Student: The target is a HotDog ACOT-type domain-containing protein from Planctomycetota.

Target sequence: MSSQSSDPTLISTTHLVKSEDLNHHQTLYAGRCTEWCVQMAYIAAENCFDEARPVVFMSIRSLSMRTPARLGEILRFEGRVDYIGESTIGIKVDAWKLQPKDDPKPVATGTFLFCTVDEQGRAEPHGLPALAGASSASQRRWKQDDLAVGRSPA

Starting minibinder: DDLVAEVTIVTVEEDPDDDEYVATLKLRIVDDDDDDDDEVIVRTFRGPTREEALQKAFDFVDDALYARR

Predicted complex (target, then binder):
């Protein structure tokens, strides 16, 4: 059973910026925004499978934050598969601030690496098909970073 | 202004010799004025799990961004 079934839509989440989410500059804390990105990425990684399976967050490869978000603003996060390794899945997340009278404004974009694991927490091949249509340069950068995480000396 | 800060977290690596994980943070804060701010802050954080090492890195990012006005 393919976990790459015909998915009609991107997976998305939405967050309201509340007062507890703000720094002293009255903008969303970077750590909170990052947590929301990781949650989106985790959901997208799990969505690759027909049935839930253990997936462990490994790393943030990159994360750019652009437009600050403020109290009462609404952020939309979207996640998509950007890389398929042997036991790893790379997810790209994009986040926008929704604006009542303007196009959504970019808030963040990042890439996140997850690993499928067995019951003992060890990396386990997931069997997903290779990612179609991906740029060779992008896949080489992902692969290099993926291997670096898995190459920790014993 | 569309860009206040650019945060890059590169990797979290397992150190099998020490039963801990190491998060490496590269942080570049981009001011929107014309000052050249190419400074890249590099820090490492350790924890018994990937999540704990990364949480320390996130805490540092918040502290760094909070200190800039």
């Amino acid at each position: 059973m393919s976990s790459q079934s015909s998915d009609p839509t991107l997976i998305s989440t939405t967050h309201l910026v509340k007062s507890e989410d703000l720094n002293h500059h009255q903008t969303l804390y970077a750590g909170r925004c990052t947590e929301w990105c990781v949650q989106m990425a985790y959901i997208a990684a799990e969505n690759c499978f027909d049935e839930a399976r253990p997936v462990v967050f490994m790393s943030i490869r990159s994360l750019s934050m652009r437009t600050p978000a403020r109290l009462g603003e609404i952020l939309r996060f979207e996640g998509r598969v950007d890389y398929i390794g042997e036991s790893t899945i790379g997810i790209k997340v994009d986040a926008w601030k929704l604006q009542p009278k303007d196009d959504p404004k970019p808030v963040a974009t990042g890439t996140f690496l997850f690993c499928t694991v067995d019951e003992q927490g060890r990396a386990e091949p997931h069997g997903l098909p290779a990612l179609a249509g991906a740029s060779s340069a992008s896949q080489r950068r992902w692969k290099q970073d993926d291997l670096a995480v898995g190459r920790s000396p014993a | 202004d569309d860009l206040v800060a650019e945060v890059t977290i590169v990797t979290v690596e397992e150190d099998p010799d020490d039963d801990e994980y190491v998060a490496t943070l590269k942080l570049r804060i981009v001011d929107d004025d014309d000052d050249d701010d190419d400074e890249v802050i590099v820090r490492t954080f350790r924890g018994p799990t990937r999540e704990e090492a990364l949480q320390k890195a996130f805490d540092f990012v918040d502290d760094a961004l909070y200190a800039r006005r």

All structures and outcomes here are computed predictions, not measurements.

The first mutant changes the binder's Glu13 to Asp and Asp62 to Asn. What happens?

Tutor: Neither original residue has a known partner, since the starting binder cannot be placed reliably on the target. The mutant is a poorer predicted binder. Its placement is also uncertain, so contacts offer no explanation. The start remains the current lead.

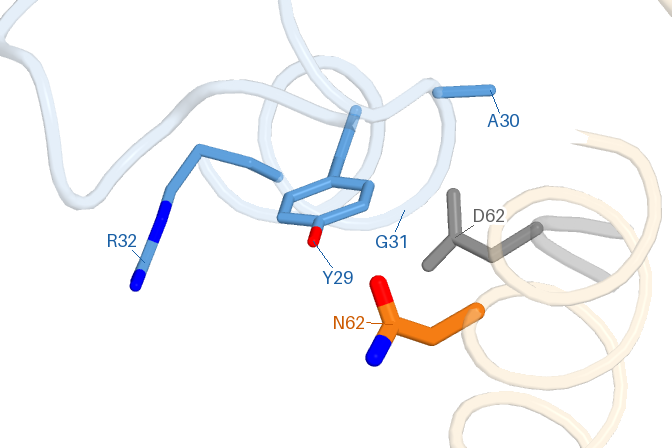
Binder Asp62 to Asn beside target Tyr29 to Arg32, with the old side chain gray, the new one orange and target residues blue. The close-ups each come from a single predicted structure, whose polar contacts are dashed; the description keeps to bonds found in a majority of the models.

Student: What about Glu6 to Met in the first strand and Leu54 to Ile in the helix, both without known partners?

Tutor: Predicted binding is about the same, and neither is kept. Met6 grazes the target's Leu63 and Ser64, and Ile54 meets its Phe57, to no evident benefit.

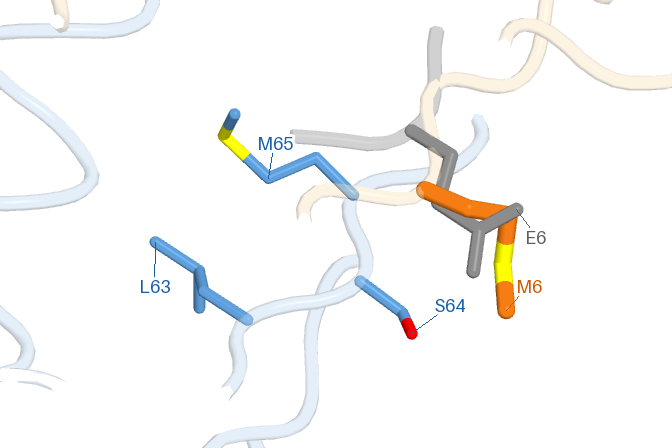
Glu6 to Met near target Leu63, Ser64 and Met65.

Student: And Thr8 to Gln, another strand position with no known partner?

Tutor: The modelled interaction gets stronger, making this the current lead. The binder's strand now lies along a target strand, with Gln8 brushing Ile60, Arg61 and Ser62. The longer polar side chain may suit that exposed surface, though such light contact explains little.

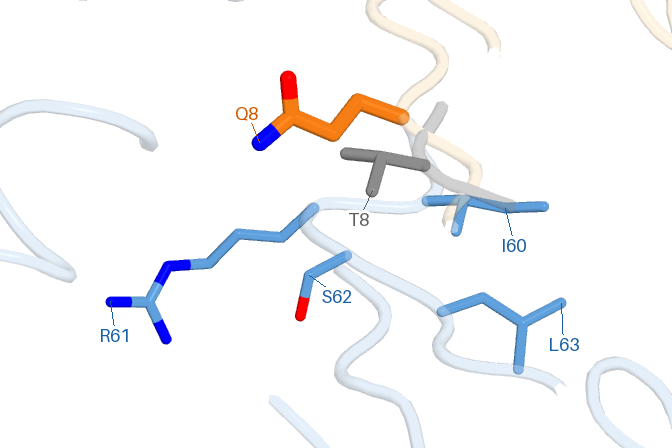
Thr8 to Gln near target Ile60, Arg61, Ser62 and Leu63.

Student: Ile9 rests against target Ile60 and shares a backbone hydrogen bond with it. How does Ile9 to Met fare?

Tutor: It is expected to hurt and is dropped. The binder loses its defined placement. Branched isoleucine favors strands and may steady this pairing better than flexible methionine.

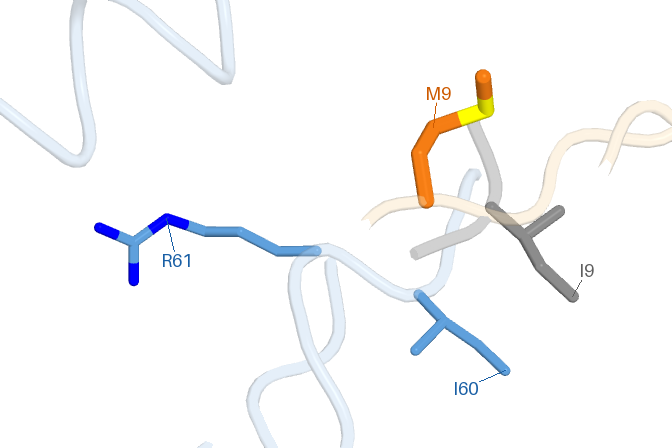
Ile9 to Met near target Ile60 and Arg61.

Student: Next come Val7 to Ile and Tyr66 to Asn. Val7 bonds backbone to backbone with target Leu63, and Tyr66 touches target Asn23 and His24.

Tutor: The pair is predicted to destabilize the complex, so the current lead stays. Ile7 adds contact with target Ile60 and Leu63, but Asn66 retains only His24, and backbone bonds to target Thr67 and Ile60 disappear. Looser strand pairing may be the cost, though neither replacement can be singled out.

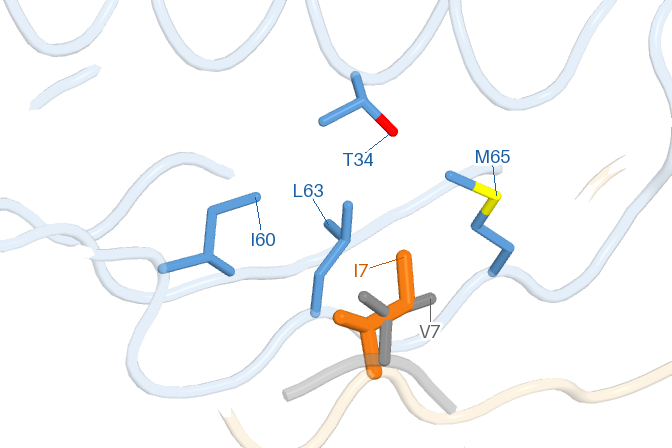
Val7 to Ile among target Thr34, Ile60, Leu63 and Met65.

Student: What of Val4 to Ile with Phe58 to Tyr? Val4 has a backbone bond to target Met65 and touches Arg66, while the helix's Phe58 touches target Thr34 and Ile60.

Tutor: This is a better predicted binder and becomes the current lead. Ile4 keeps the same partners, but the binder shifts. Tyr58 lies against target Tyr29, Ala30, Gly31 and Thr34, and the binder's Gln55 and Asp59 reach target Tyr29 and His24, while Ile9 leaves Ile60. A better seated helix probably contributes, but the replacements share the credit.

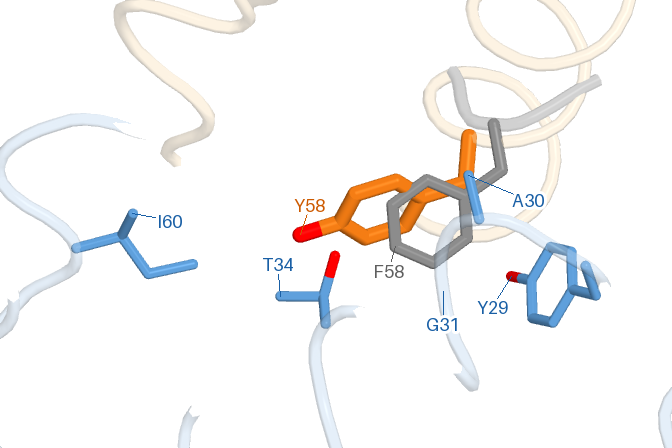
Phe58 to Tyr near target Tyr29, Ala30, Gly31, Thr34 and Ile60, with the old binder laid onto the new pose.

Student: Now Ala5 to Gly and Glu6 to Leu? Ala5 has a backbone bond to target Met65, and Glu6 skims target Leu63 and Ser64.

Tutor: The modelled interaction gets much weaker, and both are discarded. No dependable placement remains. Glycine may loosen the strand, and leucine cannot hydrogen bond through its side chain; either could matter.

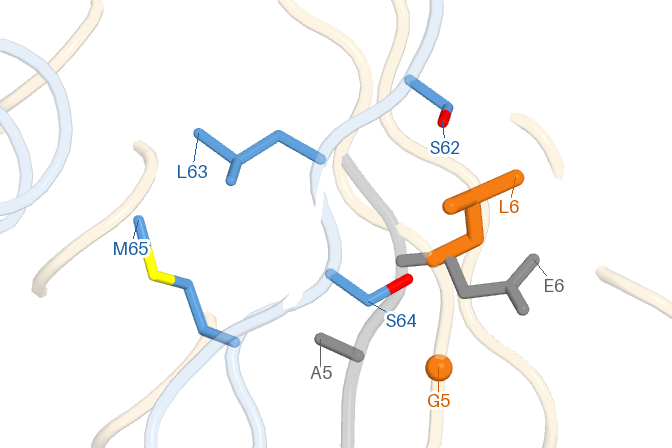
Ala5 to Gly and Glu6 to Leu beside target Ser62 to Met65.

Student: From that same light contact, what does Glu6 to Arg do alone?

Tutor: It is expected to hurt, so Glu6 stays. Arg6 does hydrogen bond to target Ser64, but a positive charge may be unwelcome along a stretch flanked by the target's Arg61 and Arg66.

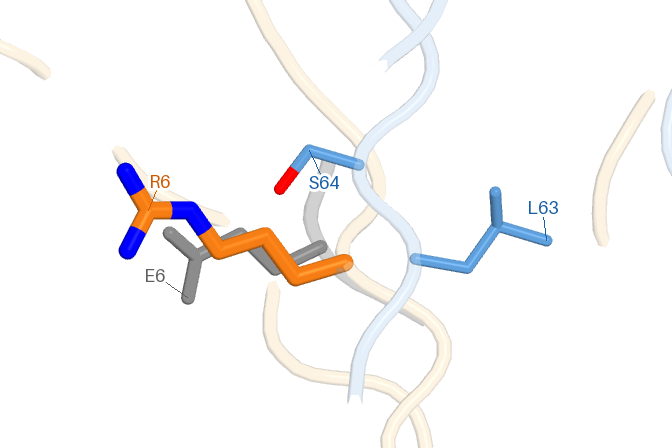
Glu6 to Arg near target Leu63 and Ser64.

Student: How about Ile4 to Val with Ile9 to Met? Ile4 holds target Met65 and Arg66, and Ile9 now has no steady partner.

Tutor: Together they are predicted to stabilize the complex, giving a new current lead. Val4 touches target Ser64 and Arg66 without the Met65 backbone bond, and Glu6 settles against target Ser62. The contacts don't clearly explain the gain. Met9 has no steady partner, so methionine may be tolerable now that this position has left Ile60.

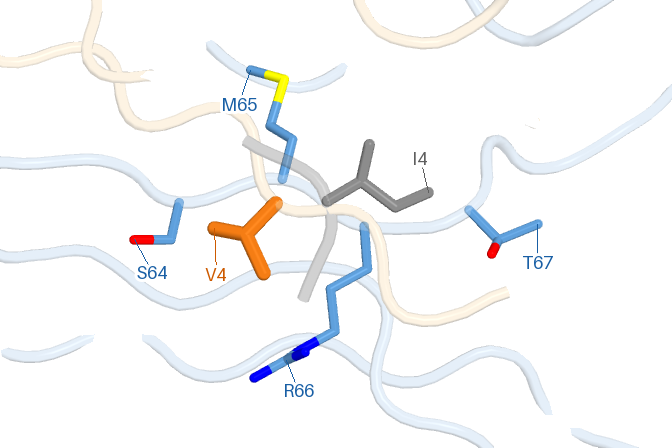
Ile4 to Val beside target Ser64 to Thr67.

Student: With Glu6 resting against target Ser62 and Ser64, how does Glu6 to Arg fare here?

Tutor: It gives a far poorer predicted binder and is rejected. Arg6 bonds to Ser64 but loses Ser62, and a new salt bridge from binder Asp32 to target Arg66 doesn't compensate. Charge reversal is again a plausible cause.

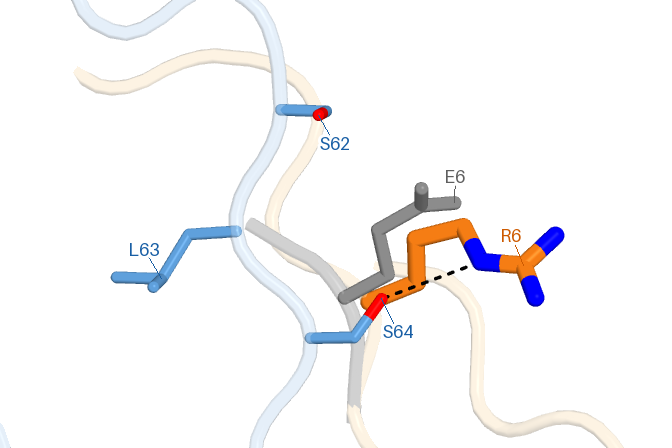
Glu6 to Arg near target Ser62, Leu63 and Ser64.

Student: In the helix, Gln55 touches target Tyr29 and Tyr66 touches target His25. What about Gln55 to Arg and Tyr66 to Asn?

Tutor: The modelled interaction hardly changes, and the current lead stands. Both contacts survive, and Asn66 adds a hydrogen bond to target Thr27, while Glu6 loses target Ser62. The gain and loss may cancel.

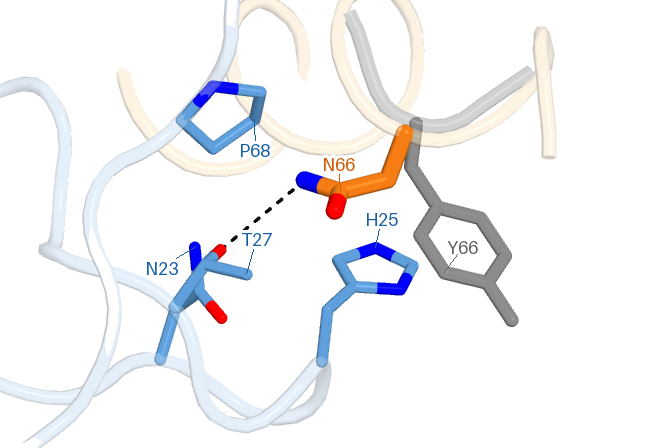
Tyr66 to Asn near target Asn23, His25, Thr27 and Pro68.

Student: Then Leu3 to Glu and Val4 to Ile? Leu3, in the opening loop, grazes target Met65 and Arg66, and Val4 touches target Ser64 and Arg66.

Tutor: These are expected to help, and both enter the current lead. Glu3 hydrogen bonds to target Ser64, Ile4 restores the Met65 backbone bond, and Glu6 now bonds to target Ser62. Carboxylates accepting bonds from serines seem to suit this edge, though Glu3's share isn't isolated.

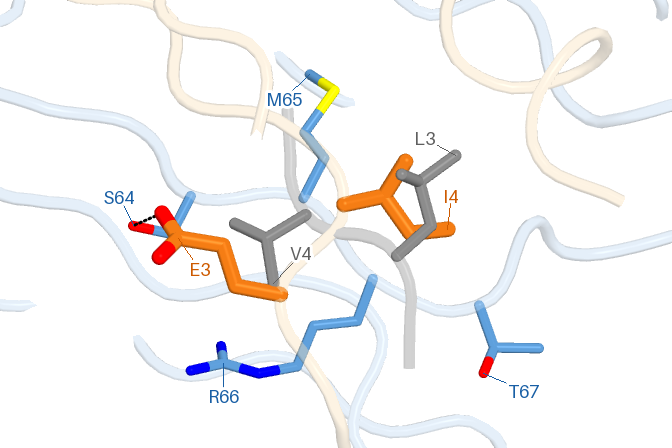
Leu3 to Glu and Val4 to Ile beside target Ser64 to Thr67.

Student: The binder's Asp63 hydrogen bonds to target His24 and His25, and its Leu65 touches target Met65. What follows from Asp63 to Thr and Leu65 to Met?

Tutor: The complex is predicted to be greatly destabilized, so neither stays. Thr63 has no steady partner, and the binder's new Met65 meets target Ala30 instead. Glu6 loses both target serines and Tyr58 loses target Tyr29, despite new strand contacts elsewhere. Losing the histidine bonds probably matters, although Met65 may contribute.

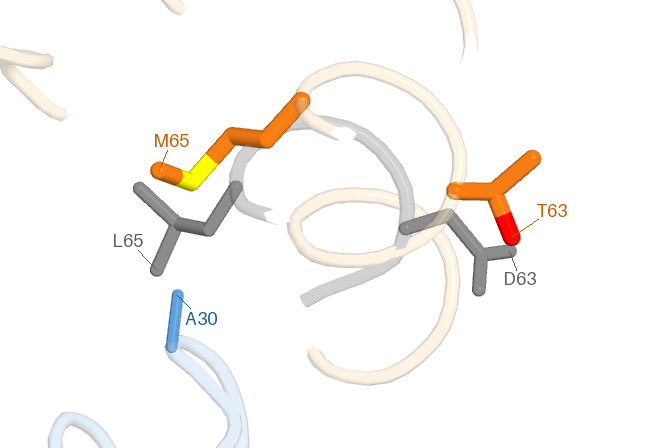
Asp63 to Thr and Leu65 to Met with target Ala30, the old binder laid onto the new pose.

Student: And Glu6 to Arg, now that Glu6 bonds to target Ser62 and lies against Ser64?

Tutor: The modelled interaction gets far weaker, and Glu6 is retained. Arg6 only skims target Ser62 to Ser64. The binder shifts, pulling Tyr58 off target Tyr29 and Ala30, and Asp59 off His24. Arginine apparently cannot take over glutamate's role.

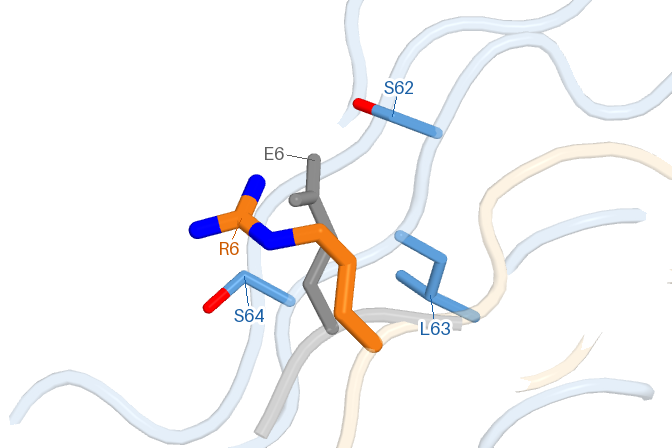
Glu6 to Arg alongside target Ser62, Leu63 and Ser64.

Student: What about Glu6 to Leu with Tyr66 to Ser, where the old residues meet those serines and target His25 respectively?

Tutor: This is a much poorer predicted binder and is set aside. Its position on the target becomes uncertain. Leucine's inability to bond with Ser62 is a likely factor, but the smaller Ser66 could also contribute.

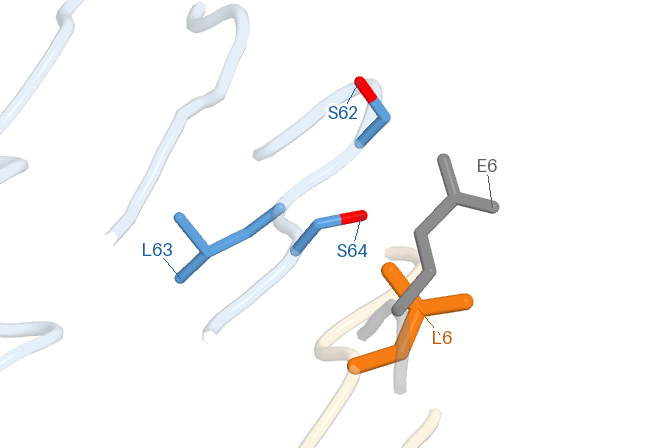
Glu6 to Leu near target Ser62, Leu63 and Ser64.

Student: Gln8 brushes target Ile60 and Arg61, and Tyr58 covers target Tyr29, Ala30, Gly31 and Thr34. How do Gln8 to Met and Tyr58 to Arg fare?

Tutor: They are expected to hurt badly and are dropped. The binder has no reliable placement. A flexible, charged arginine probably substitutes poorly for a flat ring against those small residues, though Met8 cannot be cleared.

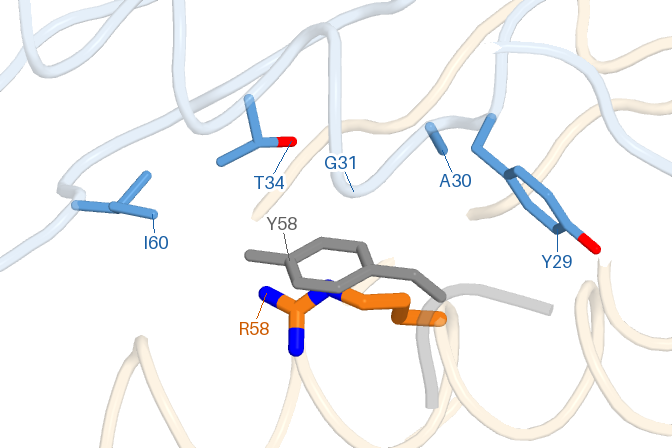
Tyr58 to Arg near target Tyr29, Ala30, Gly31, Thr34 and Ile60.

Student: What does Val7 to Ile do alone, given Val7's backbone bond to target Leu63?

Tutor: It is predicted to stabilize the complex and joins the current lead. Ile7 keeps the bond and adds side-chain contact with Leu63, while binder Asp1 gains a salt bridge to target Arg66. The extra carbon likely fills hydrophobic space while preserving strand preference. Its earlier setback may reflect the accompanying Asn66 or the different background.

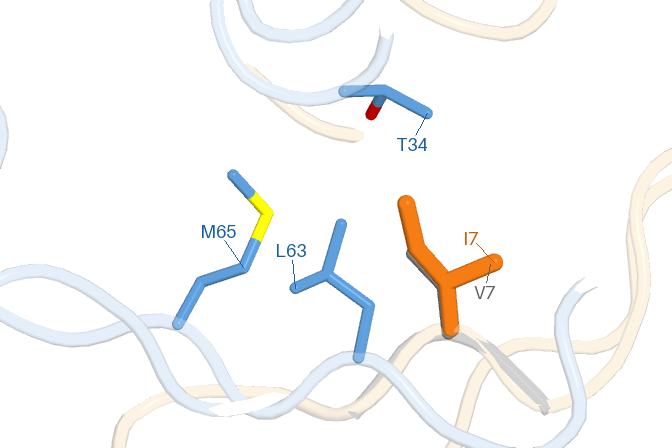
Val7 to Ile among target Thr34, Leu63 and Met65.

Student: And Thr24 to Ile with Tyr66 to Asp? Thr24, in the second strand, has no steady partner, and Tyr66 touches target His25.

Tutor: Predicted binding is essentially unchanged, so neither is adopted. Ile24 stays off the interface, while Asp66 touches and hydrogen bonds to His25. That bond may offset the lost ring.

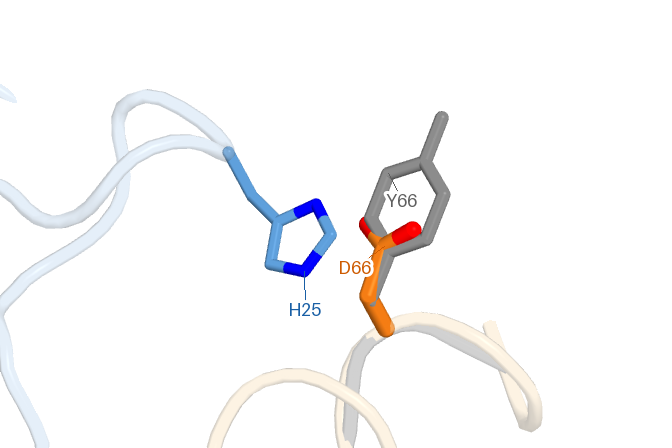
Tyr66 to Asp beside target His25.

Student: What about Thr11 to Val and Lys26 to Arg, two strand residues without steady target contact?

Tutor: The modelled interaction gets much weaker, and the current lead holds. Val11 grazes target Met58, Ser59 and Val149, while Arg26 remains unengaged. The binder shifts, gaining a backbone bond to target Ile60 but loosening Glu3, Glu6 and Gln55 from their partners. Why these mild replacements move it is unclear.

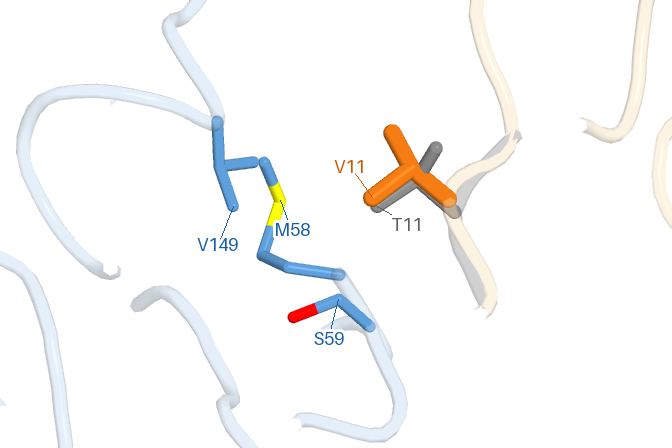
Thr11 to Val near target Met58, Ser59 and Val149, with the old binder laid onto the new pose.

Student: Which design comes out best overall?

Tutor: The current lead, carrying Leu3 to Glu, Val4 to Ile, Val7 to Ile, Thr8 to Gln, Ile9 to Met and Phe58 to Tyr. It is a far better predicted binder than the start, with a confidently modelled interface.

Final sequence: DDEIAEIQMVTVEEDPDDDEYVATLKLRIVDDDDDDDDEVIVRTFRGPTREEALQKAYDFVDDALYARR

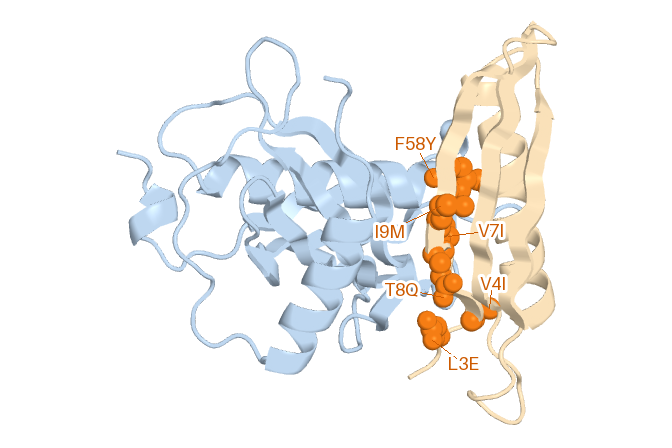
The final complex, target pale blue and binder pale orange, with side chains that differ from the start as orange spheres.

Student: So what does this target want from a binder?

Tutor: The predictions favor a strand and a helix working together. The strand pairs through its backbone at positions 4, 5 and 7 with target Met65 and Leu63, with branched hydrophobic side chains at 4 and 7. Acidic residues at 1, 3 and 6 meet target Arg66, Ser64 and Ser62.

On the helix, they favor tyrosine at 58 against target Tyr29 to Thr34, aspartates at 62 and 63 bonding to the target's Asn23, His24 and His25, and leucine at 65 against its Met65 and Pro68. Position 66 seems more forgiving, accepting asparagine or aspartate in the later designs.

The clearest thing to avoid is arginine at 6. Glycine at 5, leucine at 6, arginine at 58 and threonine at 63 also look unfavorable, though each appears only alongside another replacement.